The target was a DNA-binding transcriptional regulator of the MarR family from Actinomycetes, possibly a single domain of the full protein.

Target sequence: MADAARLGELLMAASRLFSQRGTAAFGEHGLSPARVRLLTTVGSAPRLKMAEAASAMGVTARAVTPLVDALESEGLLTRHPDPADRRATRLDLTPAGTEALVTIEQLQSSVSAQIFSTLSTSEQAELERLLAKFVSSKA

Its site centered on a helix running through Thr40 to Ser44 and the following loop, Ala45 to Leu48. Glu52, a helical face bearing Thr98, Leu101, Val102 and Glu105, and a patch around Val135 completed the surface. The binder, an 80-residue helical miniprotein, approached mainly with its third and fourth helices.

Starting binder: SKEILKKALDIFIDEYEKTGNIFEAAEKALSYLTDAEKEVKDQKAKSAITLMRIAIKNGVLNGYSYERIKERMEERVKNA

Co-folded model of the target and the binder:
């Protein structure tokens, strides 16, 4: 019999499984989890404010700055002054950064397919429906 | 590729107006983008499609409003 405490434990186990498999796949391409998350966040909008990227990642500007420095030194993103507010910094991907996101998306898709391969198509659809319902109720 | 991104935006808007459901709107737009990409050979167009998918997925993951996700998609169309 399923109960709420058991469901919570299973969600935490599933999250750990995704983290482990994703970290391994990205690591083969030199991409740490933090770098993947920052690249994905910056890729979500052109000229994203650095403060918005930090907020989306749930960290302070102080915590995100070293990651931005590293990715910029590797040629994956650039920072630009905000023309409307010169105290704000905006981030964009370089062409190499966009290529990294293509790889990241392909790796994420492959990891998901592998993890869910033990479920039928209908089981995956029902799980998606239930998880979407759950996530929507917490907005 | 700008045409593909515009159509994905239209699909997102149309589905949300019918259902009020961001997840269903995102699913339809993402499905369209993935299918359309199969017919695209130009790397620049493929990258634009990837960036549009990320705009949608990141917005959904972070619980953004319909209006905020739509704005991000519009910016991707504009910059394509």
């Amino acid at each position: 019999m399923a109960d709420a405490a058991r469901l919570g434990e299973l969600l935490m186990a599933a999250s750990r499984l995704f983290s482990q498999r994703g970290t391994a796949a990205f690591g083969e391409h030199g991409l740490s989890p933090a770098r993947v998350r920052l690249l994905t966040t910056v890729g979500s909008a052109p000229r994203l404010k650095m403060a918005e990227a930090a907020s989306a990642m749930g960290v302070t500007a102080r915590a995100v700055t070293p990651l931005v420095d590293a990715l910029e030194s590797e040629g994956l993103l650039t920072r630009h002054p905000d023309p409307a507010d010169r105290r704000a910094t905006r981030l964009d991907l370089t062409p190499a950064g966009t290529e990294a996101l293509v790889t990241i998306e392909q790796l994420q898709s492959s990891v998901s397919a592998q993890i869910f391969s033990t479920l039928s198509t209908s089981e995956q659809a029902e799980l998606e429906r239930l998880l979407a319902k759950f996530v929507s109720s917490k907005a | 590729s700008k045409e593909i991104l515009k159509k994905a935006l239209d699909i997102f808007i149309d589905e949300y107006e019918k259902t009020g459901n961001i997840f269903e709107a995102a699913e339809k737009a993402l499905s369209y983008l993935t299918d359309a990409e199969k017919e695209v050979k130009d790397q620049k167009a493929k990258s634009a499609i990837t960036l549009m998918r990320i705009a949608i997925k990141n917005g959904v993951l972070n619980g953004y409003s319909y209006e905020r996700i739509k704005e991000r998609m519009e910016e991707r169309v504009k910059n394509a």

All structures and outcomes here were computed, and none was confirmed by experiment. Each mutant was compared with its parent, the best design up to that point.

Ile54→Thr, in the binder's third helix, was predicted to bind better. Isoleucine had rested against target Thr40, Gly43, Ser44 and Leu101, and threonine kept all but Ser44. Binder Thr50 also reached target Thr98, while binder Arg53 packed less against Glu105. A smaller, more polar side chain may have suited this partly polar surface. The mutant became the parent.

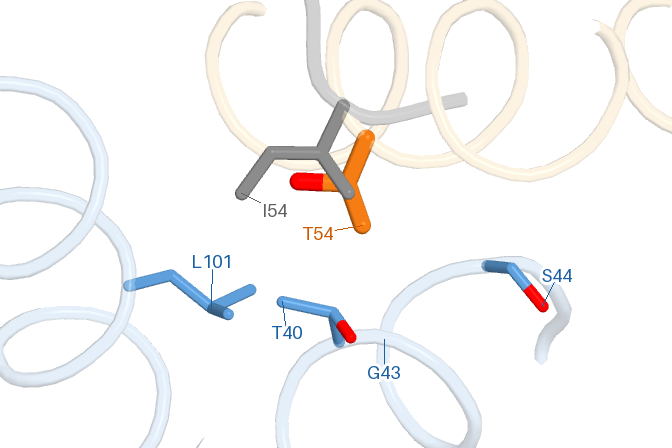
Ile54→Thr beside target Thr40, Gly43, Ser44 and Leu101, with the old side chain in gray, the new in orange and target residues in blue. The close-ups each come from a single predicted structure, whose polar contacts are dashed; the discussion ignores those that don't recur across predictions.

With Glu75→His, in the fourth helix, the modelled interaction got much weaker. Both side chains lay against target Pro46, but binder Arg76 lost its packing on Ala45, and binder Asn79 let go of Pro46 and Arg47. Despite new contacts with target Ser44, the ring, or the loss of charge, seemed to unsettle the helix against the loop.

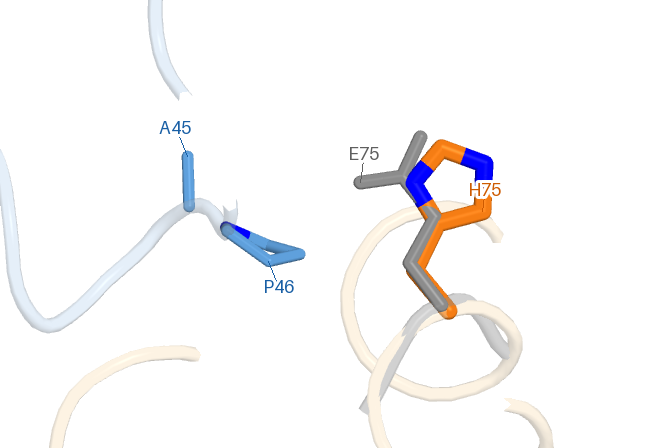
Glu75→His with target Ala45 and Pro46.

Glu15→Val + Thr54→Ile was expected to be a weaker binder. Position 15, in the first helix, made no lasting target contact in either form. Isoleucine at 54 regained target Ser44 but missed Leu101, and binder Thr50 lost Thr98. This agreed with a preference for threonine, although Val15 could have contributed.

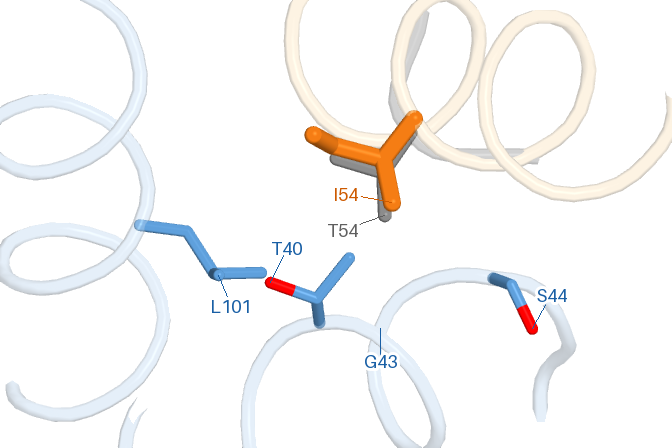
Thr54→Ile with target Thr40, Gly43, Ser44 and Leu101.

For Lys57→Arg + Asn58→Phe, predicted binding was stronger. Arginine preserved the salt bridge to target Glu105. Asparagine had touched only Ser44, whereas the phenyl ring spread over Thr40, Thr41 and Ser44. Covering more of the target helix was a plausible benefit, but the two substitutions were not tested apart. Both were carried forward.

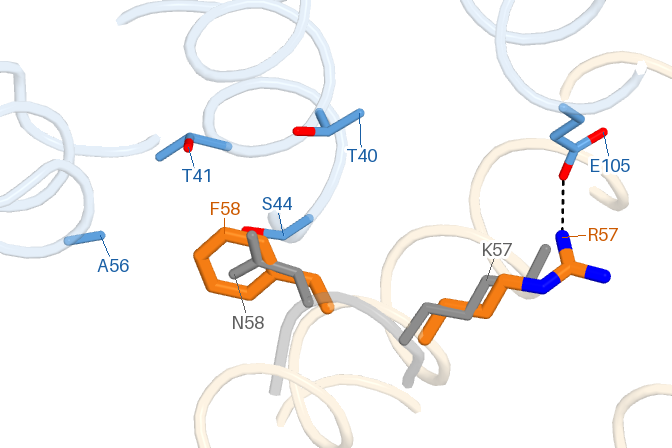
Lys57→Arg + Asn58→Phe with target Thr40, Thr41, Ser44, Ala56 and Glu105.

Thr50→Ala left predicted binding essentially unchanged. Threonine, in the third helix, had leaned on target Thr98 and Val102, which alanine only grazed, so that packing apparently mattered little. The parent kept Thr50.

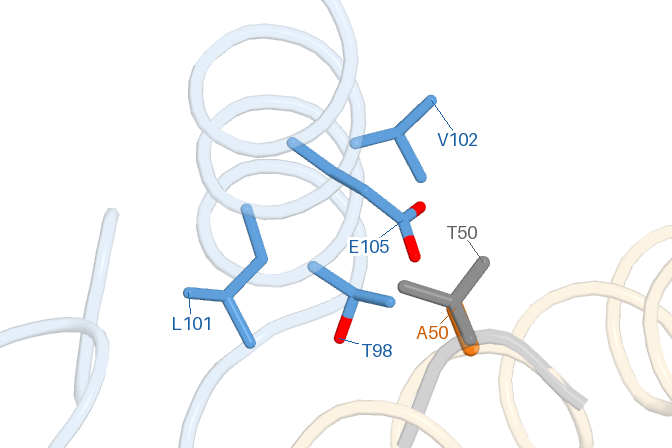
Thr50→Ala with target Thr98, Leu101, Val102 and Glu105.

The fourth-helix mutant Arg76→Lys was predicted to bind far worse. Lysine retained the positive charge, the hydrogen bond to the backbone of target Gly43 and the contact with Pro46, but no longer packed on Ala45. Arginine's broad, flat guanidinium group probably fitted the start of the loop in a way an amine could not.

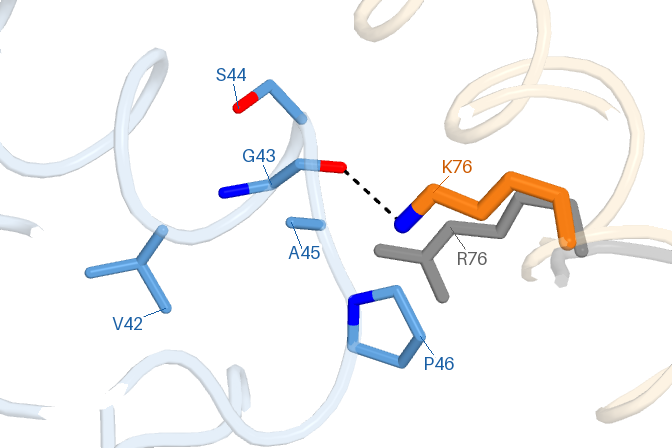
Arg76→Lys with target Val42 through Pro46.

Leu51→Ile, in the third helix, made the modelled interaction much weaker. Leucine had sat against target Gly43, while isoleucine met Thr98 instead. Binder Thr50 lost Thr98 and binder Asn79 lost Pro46. As the two side chains are isomers, shape was the likely cause: isoleucine branches next to the backbone, leucine one carbon farther out.

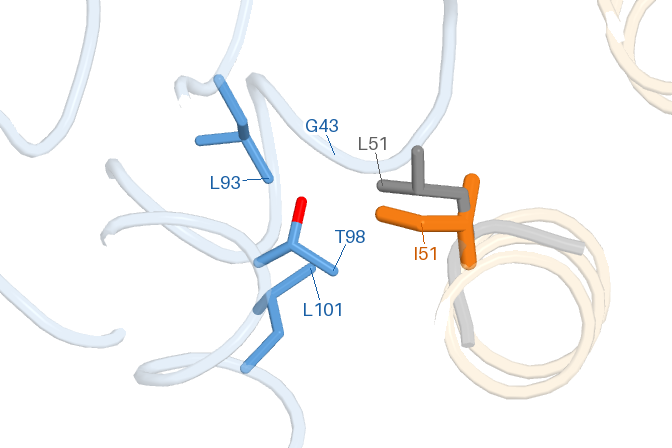
Leu51→Ile with target Gly43, Leu93, Thr98 and Leu101.

Thr50→Phe + Arg53→Asn was expected to be a far weaker binder. In the parent, Thr50 touched target Thr98 and Val102, and Arg53 paired with Glu105. The mutant could not be placed reliably, so its contacts were unknown. Crowding by the ring, loss of the charge pair, or both could have been responsible.

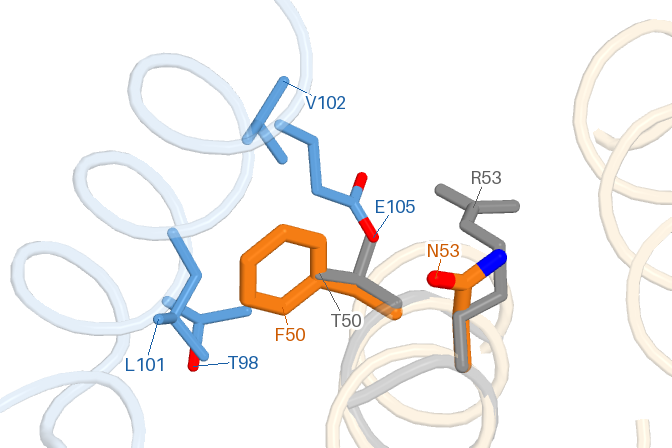
Thr50→Phe + Arg53→Asn laid onto the parent's pose, with target Thr98, Leu101, Val102 and Glu105.

With Asn79→Glu, near the binder's C-terminus, the modelled interaction got stronger. Glutamate kept the packing on target Pro46 and added a salt bridge to Arg47. Meeting this positive loop residue with a carboxylate probably helped secure the end of the fourth helix. This mutant became the parent.

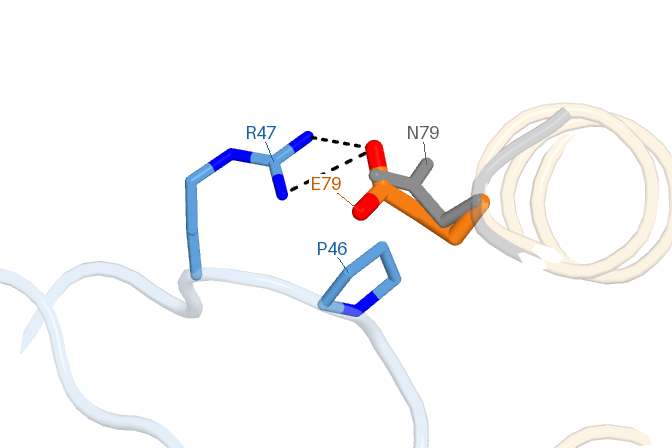
Asn79→Glu with target Pro46 and Arg47.

Predicted binding was weaker for Leu51→Val. Leucine in this parent rested on target Gly43 and Thr98, but valine only brushed them and Leu101. A new contact between binder Thr50 and Leu101 did not compensate. Like isoleucine, valine branches at the β-carbon, which again suggested a need for leucine's shape, although the contacts did not explain why valine cost less.

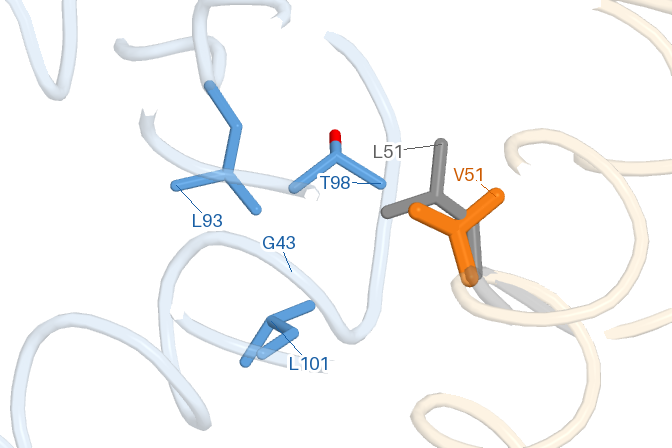
Leu51→Val with target Gly43, Leu93, Thr98 and Leu101.

Arg57→Gln was predicted to bind worse. The shorter, neutral glutamine hardly reached target Glu105, and the salt bridge disappeared, although binder Phe23 picked up Ala132. Since lysine and arginine had both formed that bridge, positive charge appeared to be the useful property here.

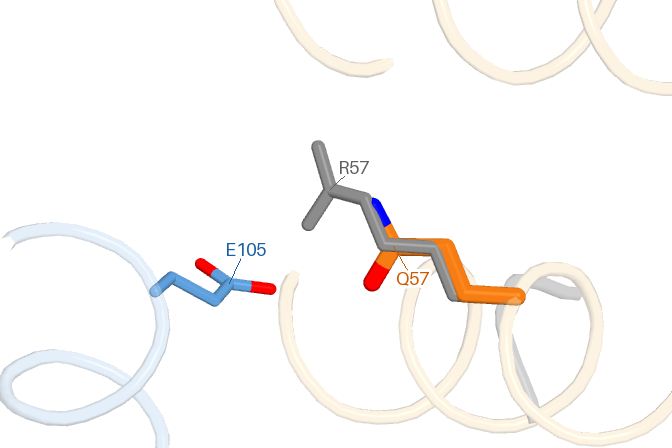
Arg57→Gln with target Glu105.

For Arg53→His + Arg76→Ser, predicted binding was much weaker. The parent's Arg53 had paired with target Glu105, while Arg76 had packed on Ala45 and Pro46 and hydrogen-bonded to the backbone at Gly43 and Ala45. No dependable arrangement emerged for the mutant. With both arginines replaced by shorter residues, the loss could not be assigned to either alone.

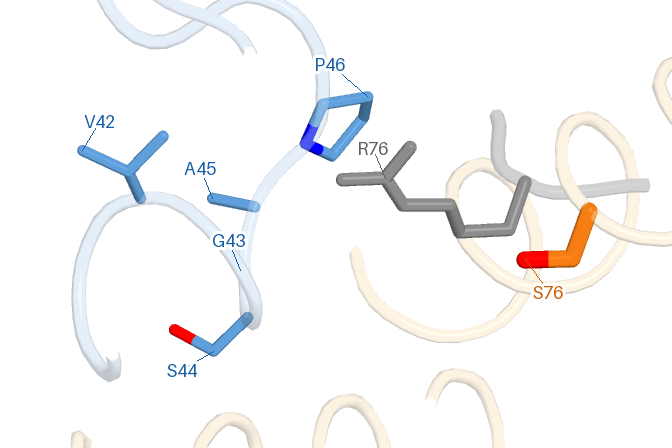
Arg76→Ser with target Val42 through Pro46.

Arg76→Lys, now in the parent carrying Glu79, was expected to be a much weaker binder. Lysine packed on target Ala45 and Pro46 and kept the Gly43 hydrogen bond, but lacked the one to the Ala45 backbone. Binder Arg68 and Arg72 also lost their salt bridges to target Glu52. In both backgrounds, then, charge alone seemed insufficient to replace arginine's fit to the loop.

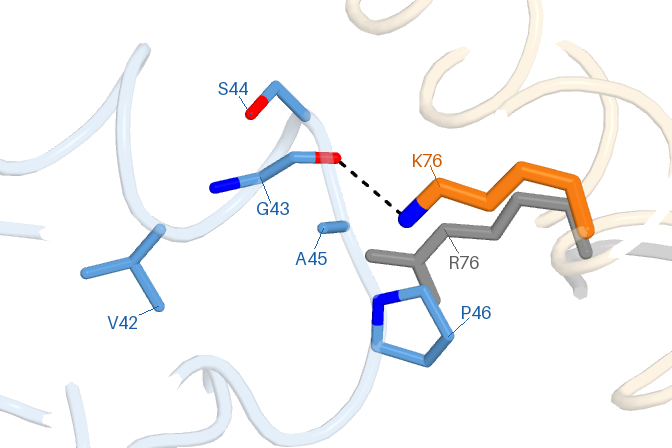
Arg76→Lys with target Val42 through Pro46.

Ser47→Lys + Arg76→Tyr made the modelled interaction far weaker. Binder Ser47, in the third helix, had only skimmed target Thr98, and lysine found no stable partner. Tyrosine scarcely met Gly43 and made none of arginine's hydrogen bonds. The whole binder shifted, taking Thr54 off target Thr40 and Gly43 and bringing binder Glu27 near the similarly charged Glu128. Losing Arg76 was a plausible cause, though Lys47 could have played a part.

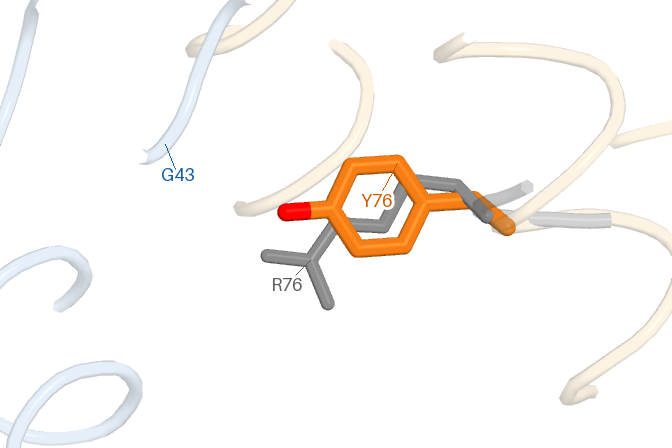
Arg76→Tyr with target Gly43, the parent binder laid onto the new pose.

The second-helix mutant Phe23→Leu was predicted to bind about as well as its parent. Phenylalanine had touched target Val135, and leucine touched Ala132, Val135 and Ser136. This outlying patch seemed to accept either hydrophobic side chain, and Phe23 was retained.

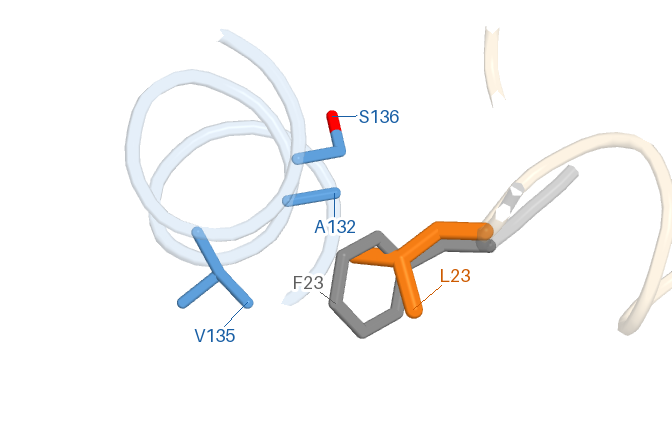
Phe23→Leu with target Ala132, Val135 and Ser136.

Leu51→Ile + Asn62→Pro was predicted to bind much worse. Leu51 had covered target Gly43 and Thr98, while Asn62 lay just within reach of Ala56. The mutant's position on the target was too uncertain to read contacts from. Isoleucine alone had already been unfavorable, and proline, lacking a backbone NH, may also have disturbed the third helix.

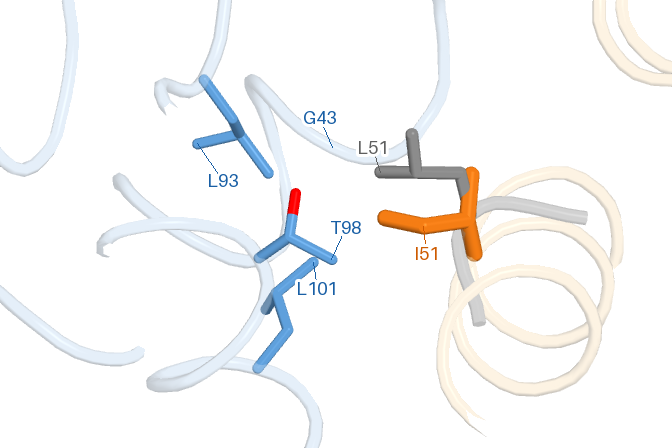
Leu51→Ile with target Gly43, Leu93, Thr98 and Leu101.

The best design overall carried Ile54→Thr + Lys57→Arg + Asn58→Phe + Asn79→Glu. It had a confidently modelled interface and was expected to be a far stronger binder than the starting design.

Final binder: SKEILKKALDIFIDEYEKTGNIFEAAEKALSYLTDAEKEVKDQKAKSAITLMRTAIRFGVLNGYSYERIKERMEERVKEA

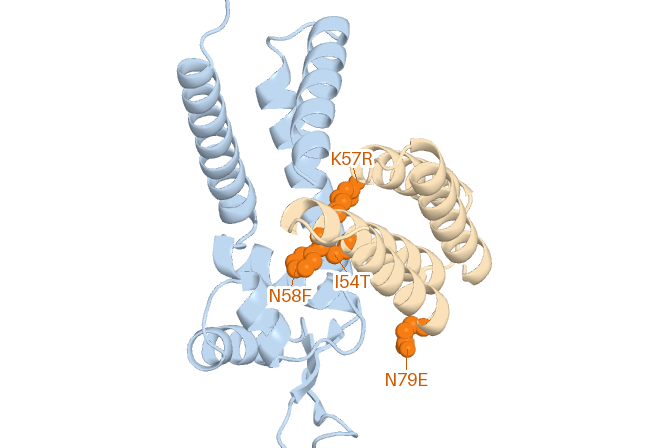
The final complex, with the target in pale blue, the binder in pale orange and side chains that differ from the start as orange spheres.

Along the binder's third helix, the predictions favored leucine at 51 against target Gly43 and Thr98, a small threonine at 54 between Thr40, Gly43 and Leu101, and a positive side chain at 57 facing Glu105. Arg53 shared that acid, and Phe58 covered Thr40, Thr41 and Ser44, though neither was varied alone.

Along the fourth helix, they favored arginine at 76 to engage the target backbone at Gly43 and Ala45, glutamate at 75 beside Pro46, and glutamate at 79 opposite Arg47. Binder Arg68 and Arg72 paired with target Glu52 but were never substituted. Position 23 tolerated leucine, and position 50 tolerated alanine. The predictions argued for avoiding β-branched residues at 51, loss of charge at 57, histidine at 75 and replacement of Arg76, even by lysine.